Biochemist: An arginine stands on one of the strands of this site, with aromatic rings for neighbours. The target is a DUF3806 domain-containing protein from Cyanobacteriota: MTVANEQITDASSNSGLSNFRITVEGLLELLDLEEEDEYGILRPTEYAFRTAMKLIAEAYDSMGNSFPKCSIGTDDQGSIRLAWQNLNTDCRVRLFCPSNAEDTAYIYHQKNQEYKSEDLISASTLVHWLEWFNQV

The starting binder is a nanobody: DVQLVESGGGLVQAGGSLRLSCAASGFRFRAYDMYWGRQAPGKGREWVSFIRALTGDTAYASSVKGRFTISRDNAKNTLYLQMNNLKPEDTALYYCAKAKGFKDDEVDSWGQGTQVTVSS

Predicted starting complex, target first:
């Protein structure tokens, strides 16, 4: 559906607002999934959704127009997975939002063959690595 | 149970082509990153290529870039590796792997592999 009230920038730019809107729409679409399929949990848990939505909203609030485009998915355990990557620099940021509070969200970042993961307690960690992602 | 079954290997002359397949079952194939790796005689395992579940983007080891193409068919739960302009140094056991999470070194499951032999 074309955005009815958009200025040309909403339809044709890689702005942070456009990227954020797409991300939020993607998260919301996951809630329309059936609860299960033949492989297991299909619709992400409420905990995973709230975690992802909170982190993304707070990151956008901090980054604004710098918020980069990501891809969103779920798995067969009820988690939410978000991924950012730049194929030209072999640079990746990935956010894992677990299905329940017994696990901790984590962020994975990689440039070339050097990588680390770290537990993600707040949106500030995500913002740090997305700003790094934008500068490489 | 997760199963990964590779096929399409064989003996080929240098400069030739092969297409490998990896049939996956027992998991939501489309949700997971998938890898091709290889192991040459007397050497350790090395990654060859991967394809992301979410972004659909691909990456290749420098030794195969431009010659190999990874792809996936989520409707058929099948991973592919098109190998062109094969060289004797491409001789190896090729296996596919299912990622556990987002980390490149977190592999959940491996296939048994299919042998590719490139004669000079």
């Amino acid at each position: 559906m074309t955005v009815a009230n958009e200025q040309i920038t909403d339809a044709s730019s890689n702005s942070g607002l456009s990227n954020f809107r797409i991300t939020v729409e993607g998260l919301l679409e996951l809630l329309d999934l059936e609860e299960e399929d033949e492989y297991g949990i299909l619709r992400p848990t409420e905990y995973a959704f709230r975690t992802a939505m909170k982190l993304i909203a707070e990151a956008y609030d901090s980054m604004g127009n710098s918020f980069p485009k990501c891809s969103i998915g779920t798995d067969d355990q009820g988690s939410i997975r978000l991924a950012w990557q730049n194929l030209n620099t072999d640079c990746r940021v990935r956010l894992f939002c677990p299905s329940n509070a017994e696990d901790t969200a984590y962020i994975y970042h990689q440039k070339n063959q050097e990588y680390k993961s770290e537990d993600l307690i707040s949106a500030s960690t995500l913002v740090h690595w997305l700003e790094w992602f934008n500068q490489v | 149970d997760v199963q990964l079954v590779e096929s399409g290997g064989g003996l080929v002359q240098a400069g030739g082509s092969l297409r490998l397949s990896c049939a996956a079952s027992g998991f939501r194939f489309r949700a997971y990153d998938m890898y091709w790796g290889r192991q040459a005689p007397g050497k350790g395992r090395e990654w060859v290529s991967f394809i992301r579940a979410l972004t659909g983007d691909t990456a290749y080891a420098s030794s195969v870039k431009g010659r190999f193409t990874i792809s996936r068919d989520n409707a058929k739960n099948t991973l592919y590796l098109q190998m062109n302009n094969l060289k004797p140094e491409d001789t190896a056991l090729y296996y596919c792997a299912k990622a556990k999470g987002f980390k490149d070194d977190e592999v959940d499951s491996w296939g048994q592999g299919t042998q590719v032999t490139v004669s000079s």

Numbering each chain sequentially, without an antibody scheme, that target arginine is R94. What is our evidence?

Structural biologist: Every structure and outcome here is computed, and nothing is measured at the bench. Each mutant is made from, and compared with, the best design so far, which we call the template.

Biochemist: Does the D57→L mutant, in CDR2, bind less well than the template?

Structural biologist: Yes, it is predicted to bind less well. Leucine replaces a negative charge with hydrocarbon, but neither design has a reliable pose, so I cannot name a lost contact.

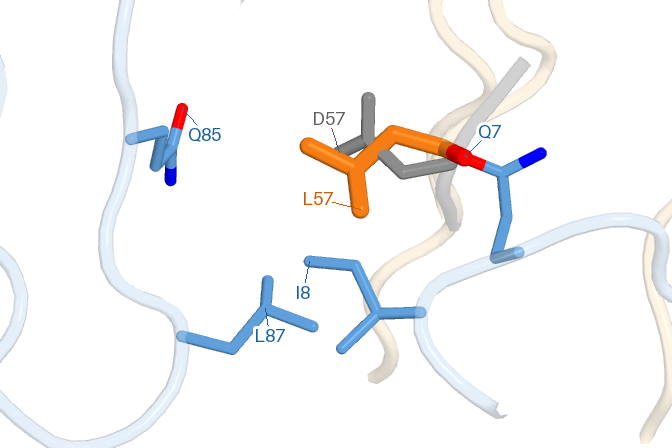
D57→L, with the old binder laid onto the new pose, shows the old side chain in gray, the new in orange, and target Q7, I8, Q85 and L87 in blue. In every panel, a dashed line is a polar contact in that particular model; some don't hold up in repeat predictions, and the text doesn't count them.

Biochemist: I'm tempted to drop L54→M, also in CDR2. Would I miss a better binder?

Structural biologist: No, drop it; predicted binding declines. Methionine is still hydrophobic, but longer and more flexible. The docking is too uncertain to say whether that is the cause.

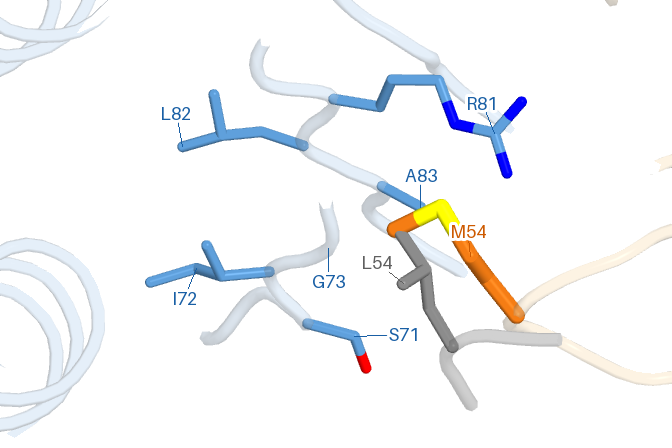
L54→M is shown near target S71, I72, R81, L82 and A83.

Biochemist: Pick the word for G26→L with R28→L, in CDR1: stronger or weaker?

Structural biologist: Weaker, by prediction. The loop gives up a flexible glycine and a positive charge together, and without a dependable pose I cannot blame either.

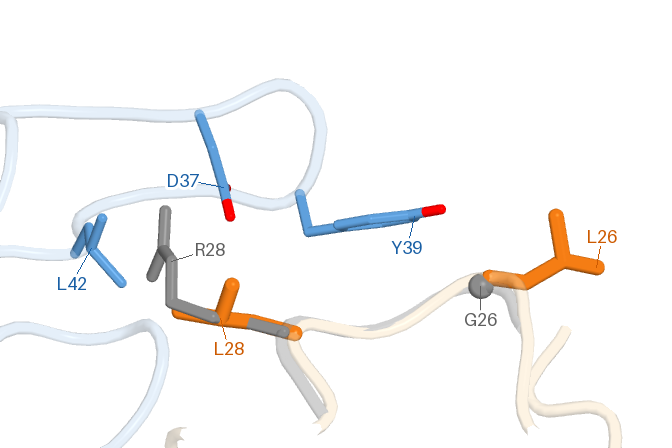
G26→L and R28→L appear with target D37, Y39 and L42, the old binder overlaid on the new pose.

Biochemist: Say what D104→W, in CDR3, does to the interaction.

Structural biologist: Nothing notable; modelled binding holds. Exchanging a small acid for a large ring leaves the binder's placement unresolved, and the template stays.

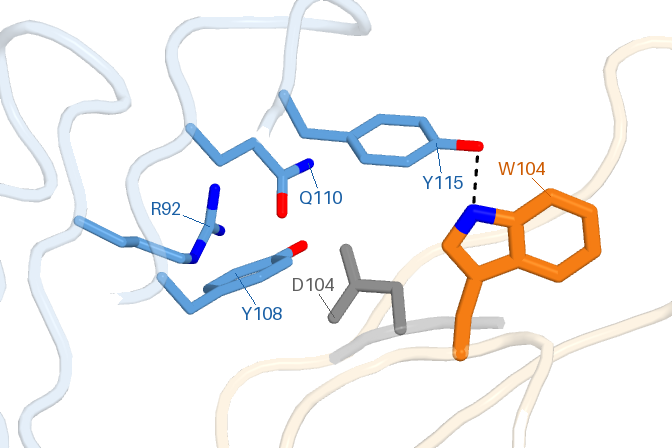
D104→W is shown with target R92, Y108, Q110 and Y115.

Biochemist: Would ordering F27→Y give me a better binder than I have now?

Structural biologist: No, an equivalent one is expected. This CDR1 ring gains only a hydroxyl, and the pose remains uncertain. We keep phenylalanine.

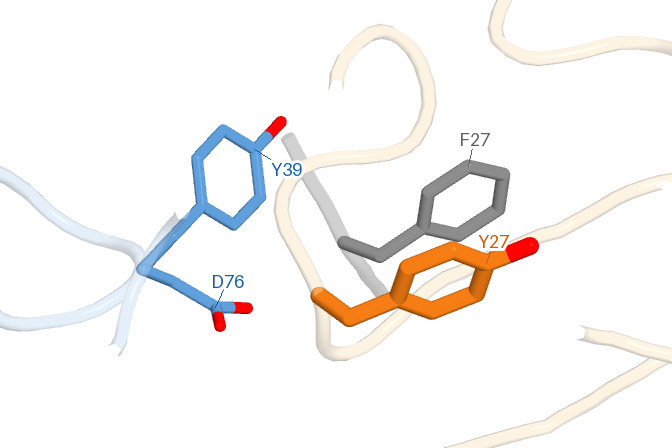
F27→Y is shown beside target Y39 and D76.

Biochemist: Does T55→G, in CDR2, bind less well than the template?

Structural biologist: Yes, less well in the predictions. Glycine removes a hydroxyl and frees the backbone, but there are no trustworthy contacts to explain the decline.

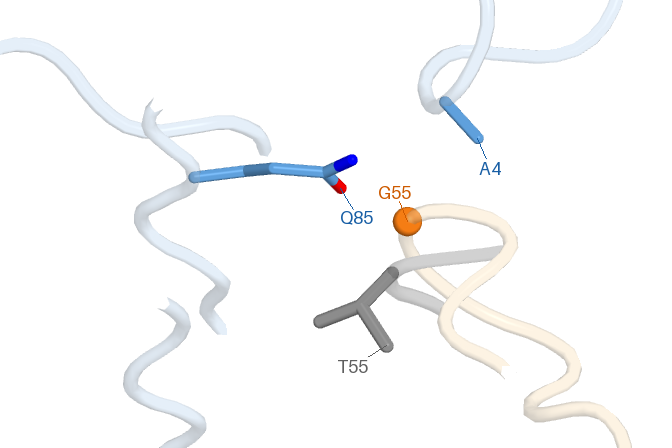
T55→G appears with target A4 and Q85, the old binder overlaid on the new pose.

Biochemist: If I drop L54→G from the panel, do I miss a better binder?

Structural biologist: No, computed binding declines. Both methionine and glycine fall short here, which suggests that leucine's size and branching matter, though no settled pose shows why.

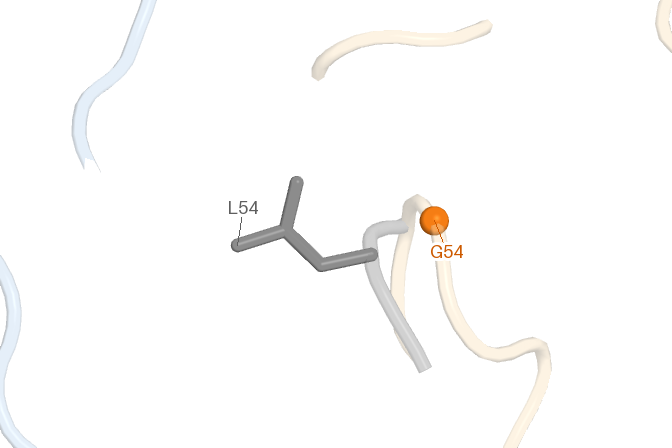
L54→G appears with the old binder overlaid on the new pose and no target residue near enough to draw.

Biochemist: Stronger or weaker for K103→W, in CDR3?

Structural biologist: Weaker, as modelled. A flexible, positively charged chain becomes a bulky aromatic. Neither design docks convincingly, so the reason stays open.

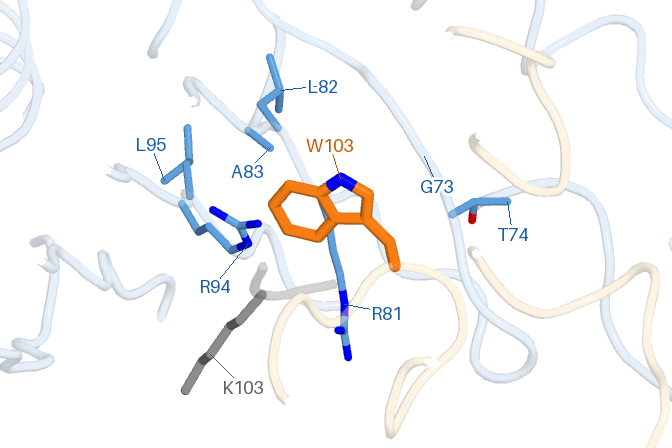
K103→W appears with target G73, T74, R81 and R94, the old binder overlaid on the new pose.

Biochemist: What do F50→P in CDR2 and G101→Y in CDR3 do to the interaction?

Structural biologist: Nothing notable; predicted binding is about the same and the pose is still doubtful. The mutations could be neutral or could cancel out. Neither is carried forward.

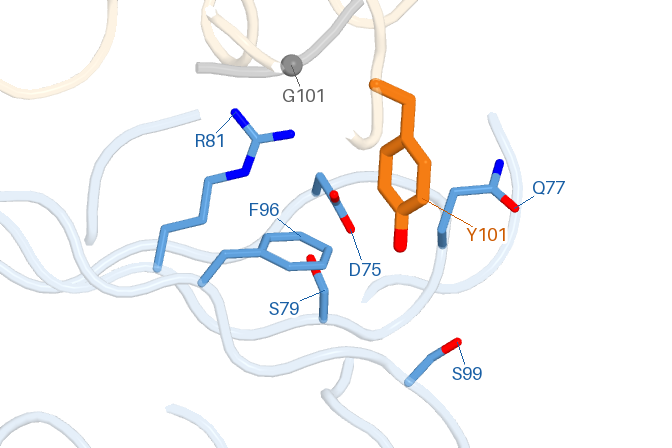
G101→Y appears with target D75, Q77, R81 and F96, the old binder overlaid on the new pose.

Biochemist: Would ordering D104→P give me a better binder?

Structural biologist: Yes, a better one is predicted, and it becomes the template. There is now a credible pose, with P104 resting against target Y115. Tryptophan also removes the acid without helping, so I infer that proline's compact ring, or its restraint on the CDR3 backbone, is what counts.

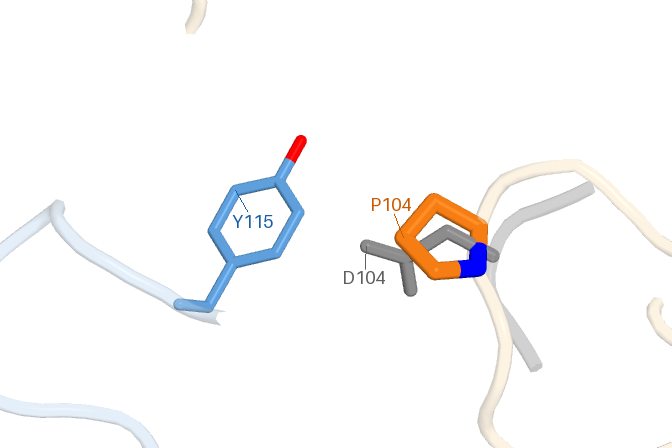
D104→P appears with target Y115, the old binder overlaid on the new pose.

Biochemist: Does Y32→F, in CDR1, bind less well than this template?

Structural biologist: Yes, far less well by prediction. Y32 lies against target D75, D76 and R81 and hydrogen-bonds to D76, whereas the mutant has no reliable pose. Only the hydroxyl is removed, which points to that bond as an anchor on this acidic loop.

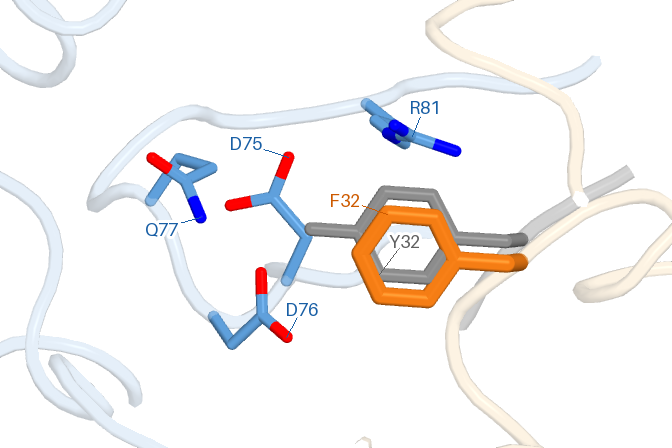
Y32→F is shown with target D75, D76, Q77 and R81.

Biochemist: I'm tempted to skip R28→I with K103→F. Would I miss a better binder?

Structural biologist: No, skip it; modelled binding falls steeply and the pose becomes uncertain. In the template, R28 forms a salt bridge with target D37, touches Y39, L42 and D76, and hydrogen-bonds to the backbone of D75. Binder K103 lies along target Y106 and S117. Isoleucine cannot replace arginine's polar contacts, but either mutation could account for the loss.

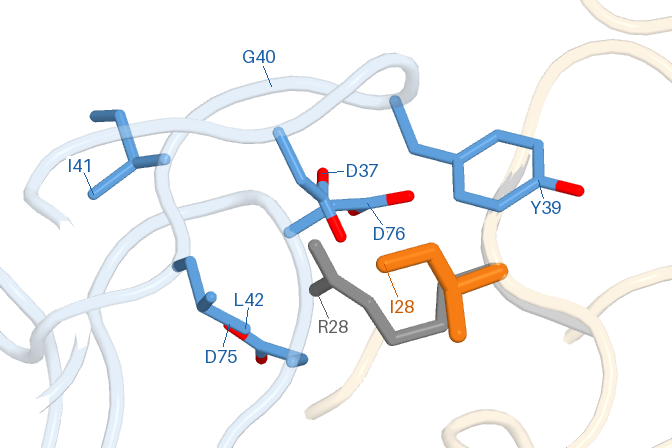
R28→I appears with target D37, Y39, L42, D75 and D76, the mutant overlaid on the earlier pose.

Biochemist: Pick the word for R52→W, in CDR2: stronger or weaker?

Structural biologist: Stronger, as computed, so W52 joins P104 in the template. R52 hydrogen-bonds to target Y108 but holds its positive charge close to target R94. Tryptophan gives up that bond and packs against target R92 and R94, while binder K103 gains contact with target Y108. The likely benefit is trading repulsion for a broad aromatic face, a good partner for arginine.

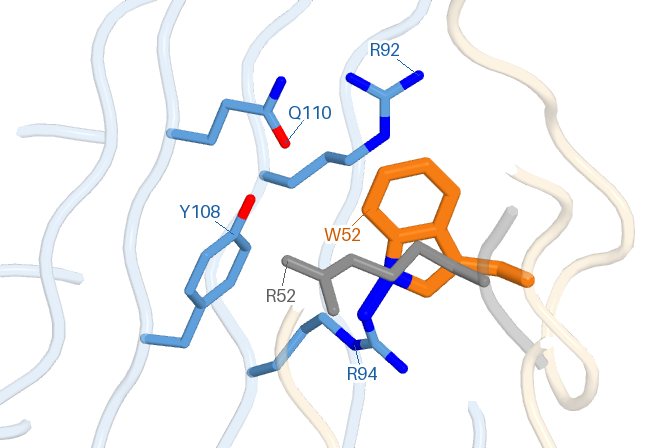
R52→W is shown with target R92, R94, Y108 and Q110.

Biochemist: Say what T55→H with D57→S does to the interaction.

Structural biologist: It loosens the predicted interaction greatly, leaving no dependable pose. In the template, T55 hydrogen-bonds to target Q85, and binder D57 touches Q85 and pairs with target R92. Serine lacks the charge for that salt bridge, and histidine may fit poorly, but their effects are not separated.

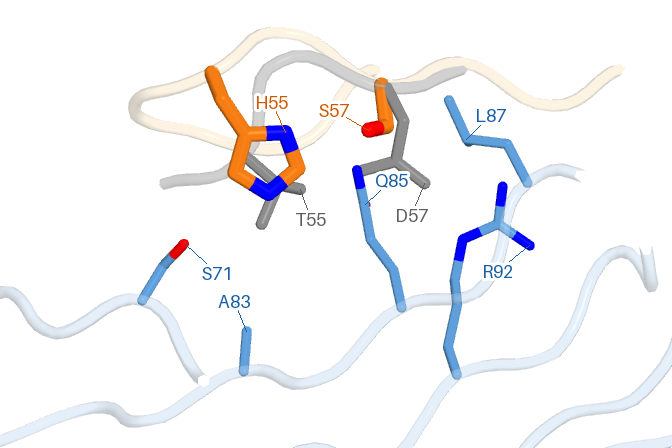
T55→H and D57→S appear with target Q85, L87 and R92, the mutant overlaid on the earlier pose.

Biochemist: Would ordering F102→Y with K103→W, both in CDR3, give me a better binder?

Structural biologist: No, a far worse one is expected. F102 nestles among target R81, L82, R94, L95, F96 and Y106, with backbone hydrogen bonds to R94 and Y106. Tyrosine reaches target Y108 but loses L82, L95, F96 and both bonds. W103 keeps only target Y108, giving up lysine's contacts with Y106 and S117. New contacts from binder L54 and D57 do not compensate. A hydroxyl may suit this partly hydrophobic patch badly, although K103→W is also unfavorable alone in the starting design.

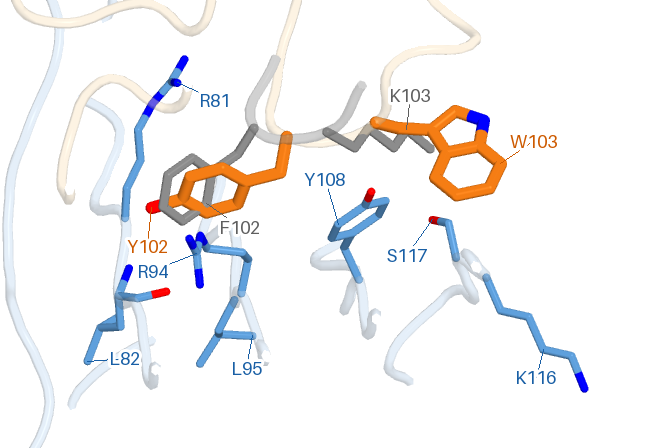
F102→Y and K103→W are shown with target R81, R94, L95, Y108 and S117.

Biochemist: Does F50→I with F102→L bind less well than the template?

Structural biologist: No, it is predicted to bind far better, and both mutations enter the template. F50 only grazes target R94, and I50 makes no persistent contact. L102 keeps most of phenylalanine's neighbours, losing target L82 and the backbone bond to R94. Elsewhere, binder Y32 gains packing with target D75, binder L54 with target A83, and binder T55 gains a hydrogen bond to R94. Binder K103 loses target Y108 and its bond to S117. Smaller side chains may let the loops seat better, but the contacts do not explain so large a gain or show which mutation supplies it.

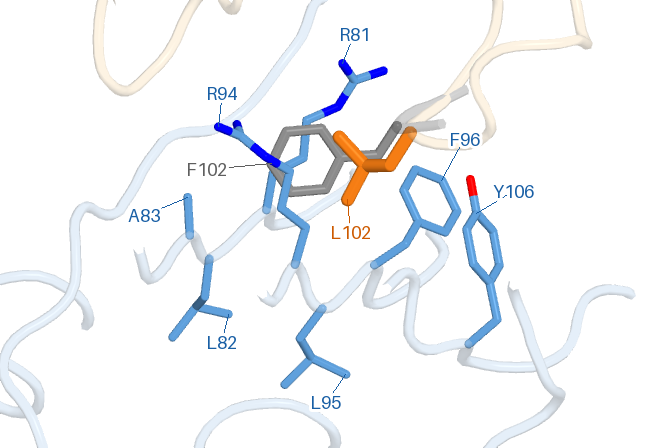
F102→L is shown among target R81, R94, L95, F96 and Y106.

Biochemist: I'm tempted to drop T55→W. Would that mean missing a better binder?

Structural biologist: No, drop it; computed binding declines. Tryptophan spreads over target C70, S71, A83 and Q85 and bonds to the backbone of A83, but threonine's hydrogen bonds to Q85 and R94 disappear. Binder D57 also loses target L87 and its salt bridge to R94, which now pairs with binder D33. The extra packing seems a poor exchange for that polar network.

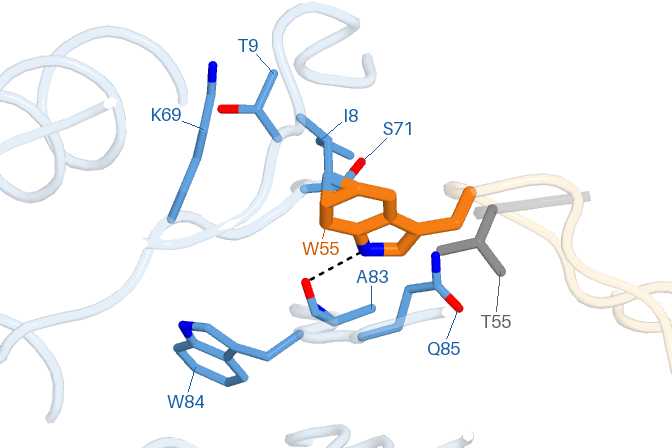
T55→W is shown with target S71, A83, W84 and Q85.

Biochemist: Stronger or weaker for W52→Q?

Structural biologist: Far weaker, by prediction. Glutamine still touches target R94 but loses R92. Binder T55 and D57 lose their bonds to R94, and D57 leaves target L87. New salt bridges, from binder D33 to target R94 and binder K103 to target D119, do not make up for it. Since glutamine is also neutral, tryptophan's ring appears to offer more than the absence of positive charge.

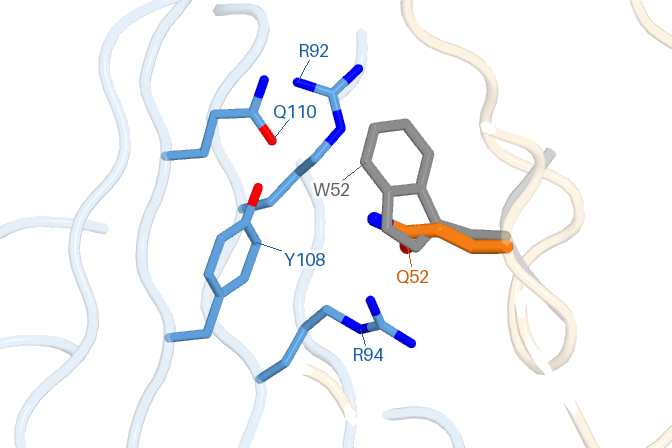
W52→Q is shown with target R92, R94, Y108 and Q110.

Biochemist: Which design ranks best overall?

Structural biologist: The one carrying F50→I, R52→W, F102→L and D104→P. It has a confidently modelled interface and is predicted to bind far better than the start: DVQLVESGGGLVQAGGSLRLSCAASGFRFRAYDMYWGRQAPGKGREWVSIIWALTGDTAYASSVKGRFTISRDNAKNTLYLQMNNLKPEDTALYYCAKAKGLKPDEVDSWGQGTQVTVSS

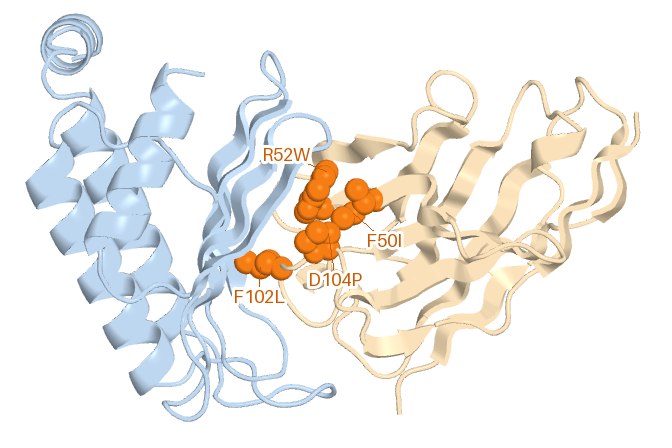
The whole final complex shows the target in pale blue, the binder in pale orange, and side chains that differ from the start as orange spheres.

Biochemist: So what does this target want from a binder?

Structural biologist: In CDR1, the predictions favor polar partners for the target's acidic loops: arginine at 28 for target D37, and tyrosine at 32, hydroxyl included, for target D76.

In CDR2, they favor tryptophan at 52 and aspartate at 57 against target R92 and R94. Between them, leucine at 54 covers the target strands around I72 and A83, and threonine at 55 bonds to target Q85 and R94.

In CDR3, they favor leucine at 102 against target L95, F96 and Y106, judged only alongside isoleucine at binder position 50. Lysine at 103 lies by target Y106 and S117, and proline at 104 meets target Y108 and Y115.

On the binder, they argue against phenylalanine at 32, arginine or glutamine at 52, methionine or glycine at 54, glycine or tryptophan at 55, leucine at 57 and tryptophan at 103. A large ring looks useful against the target's arginines, but costly where it displaces their polar partners.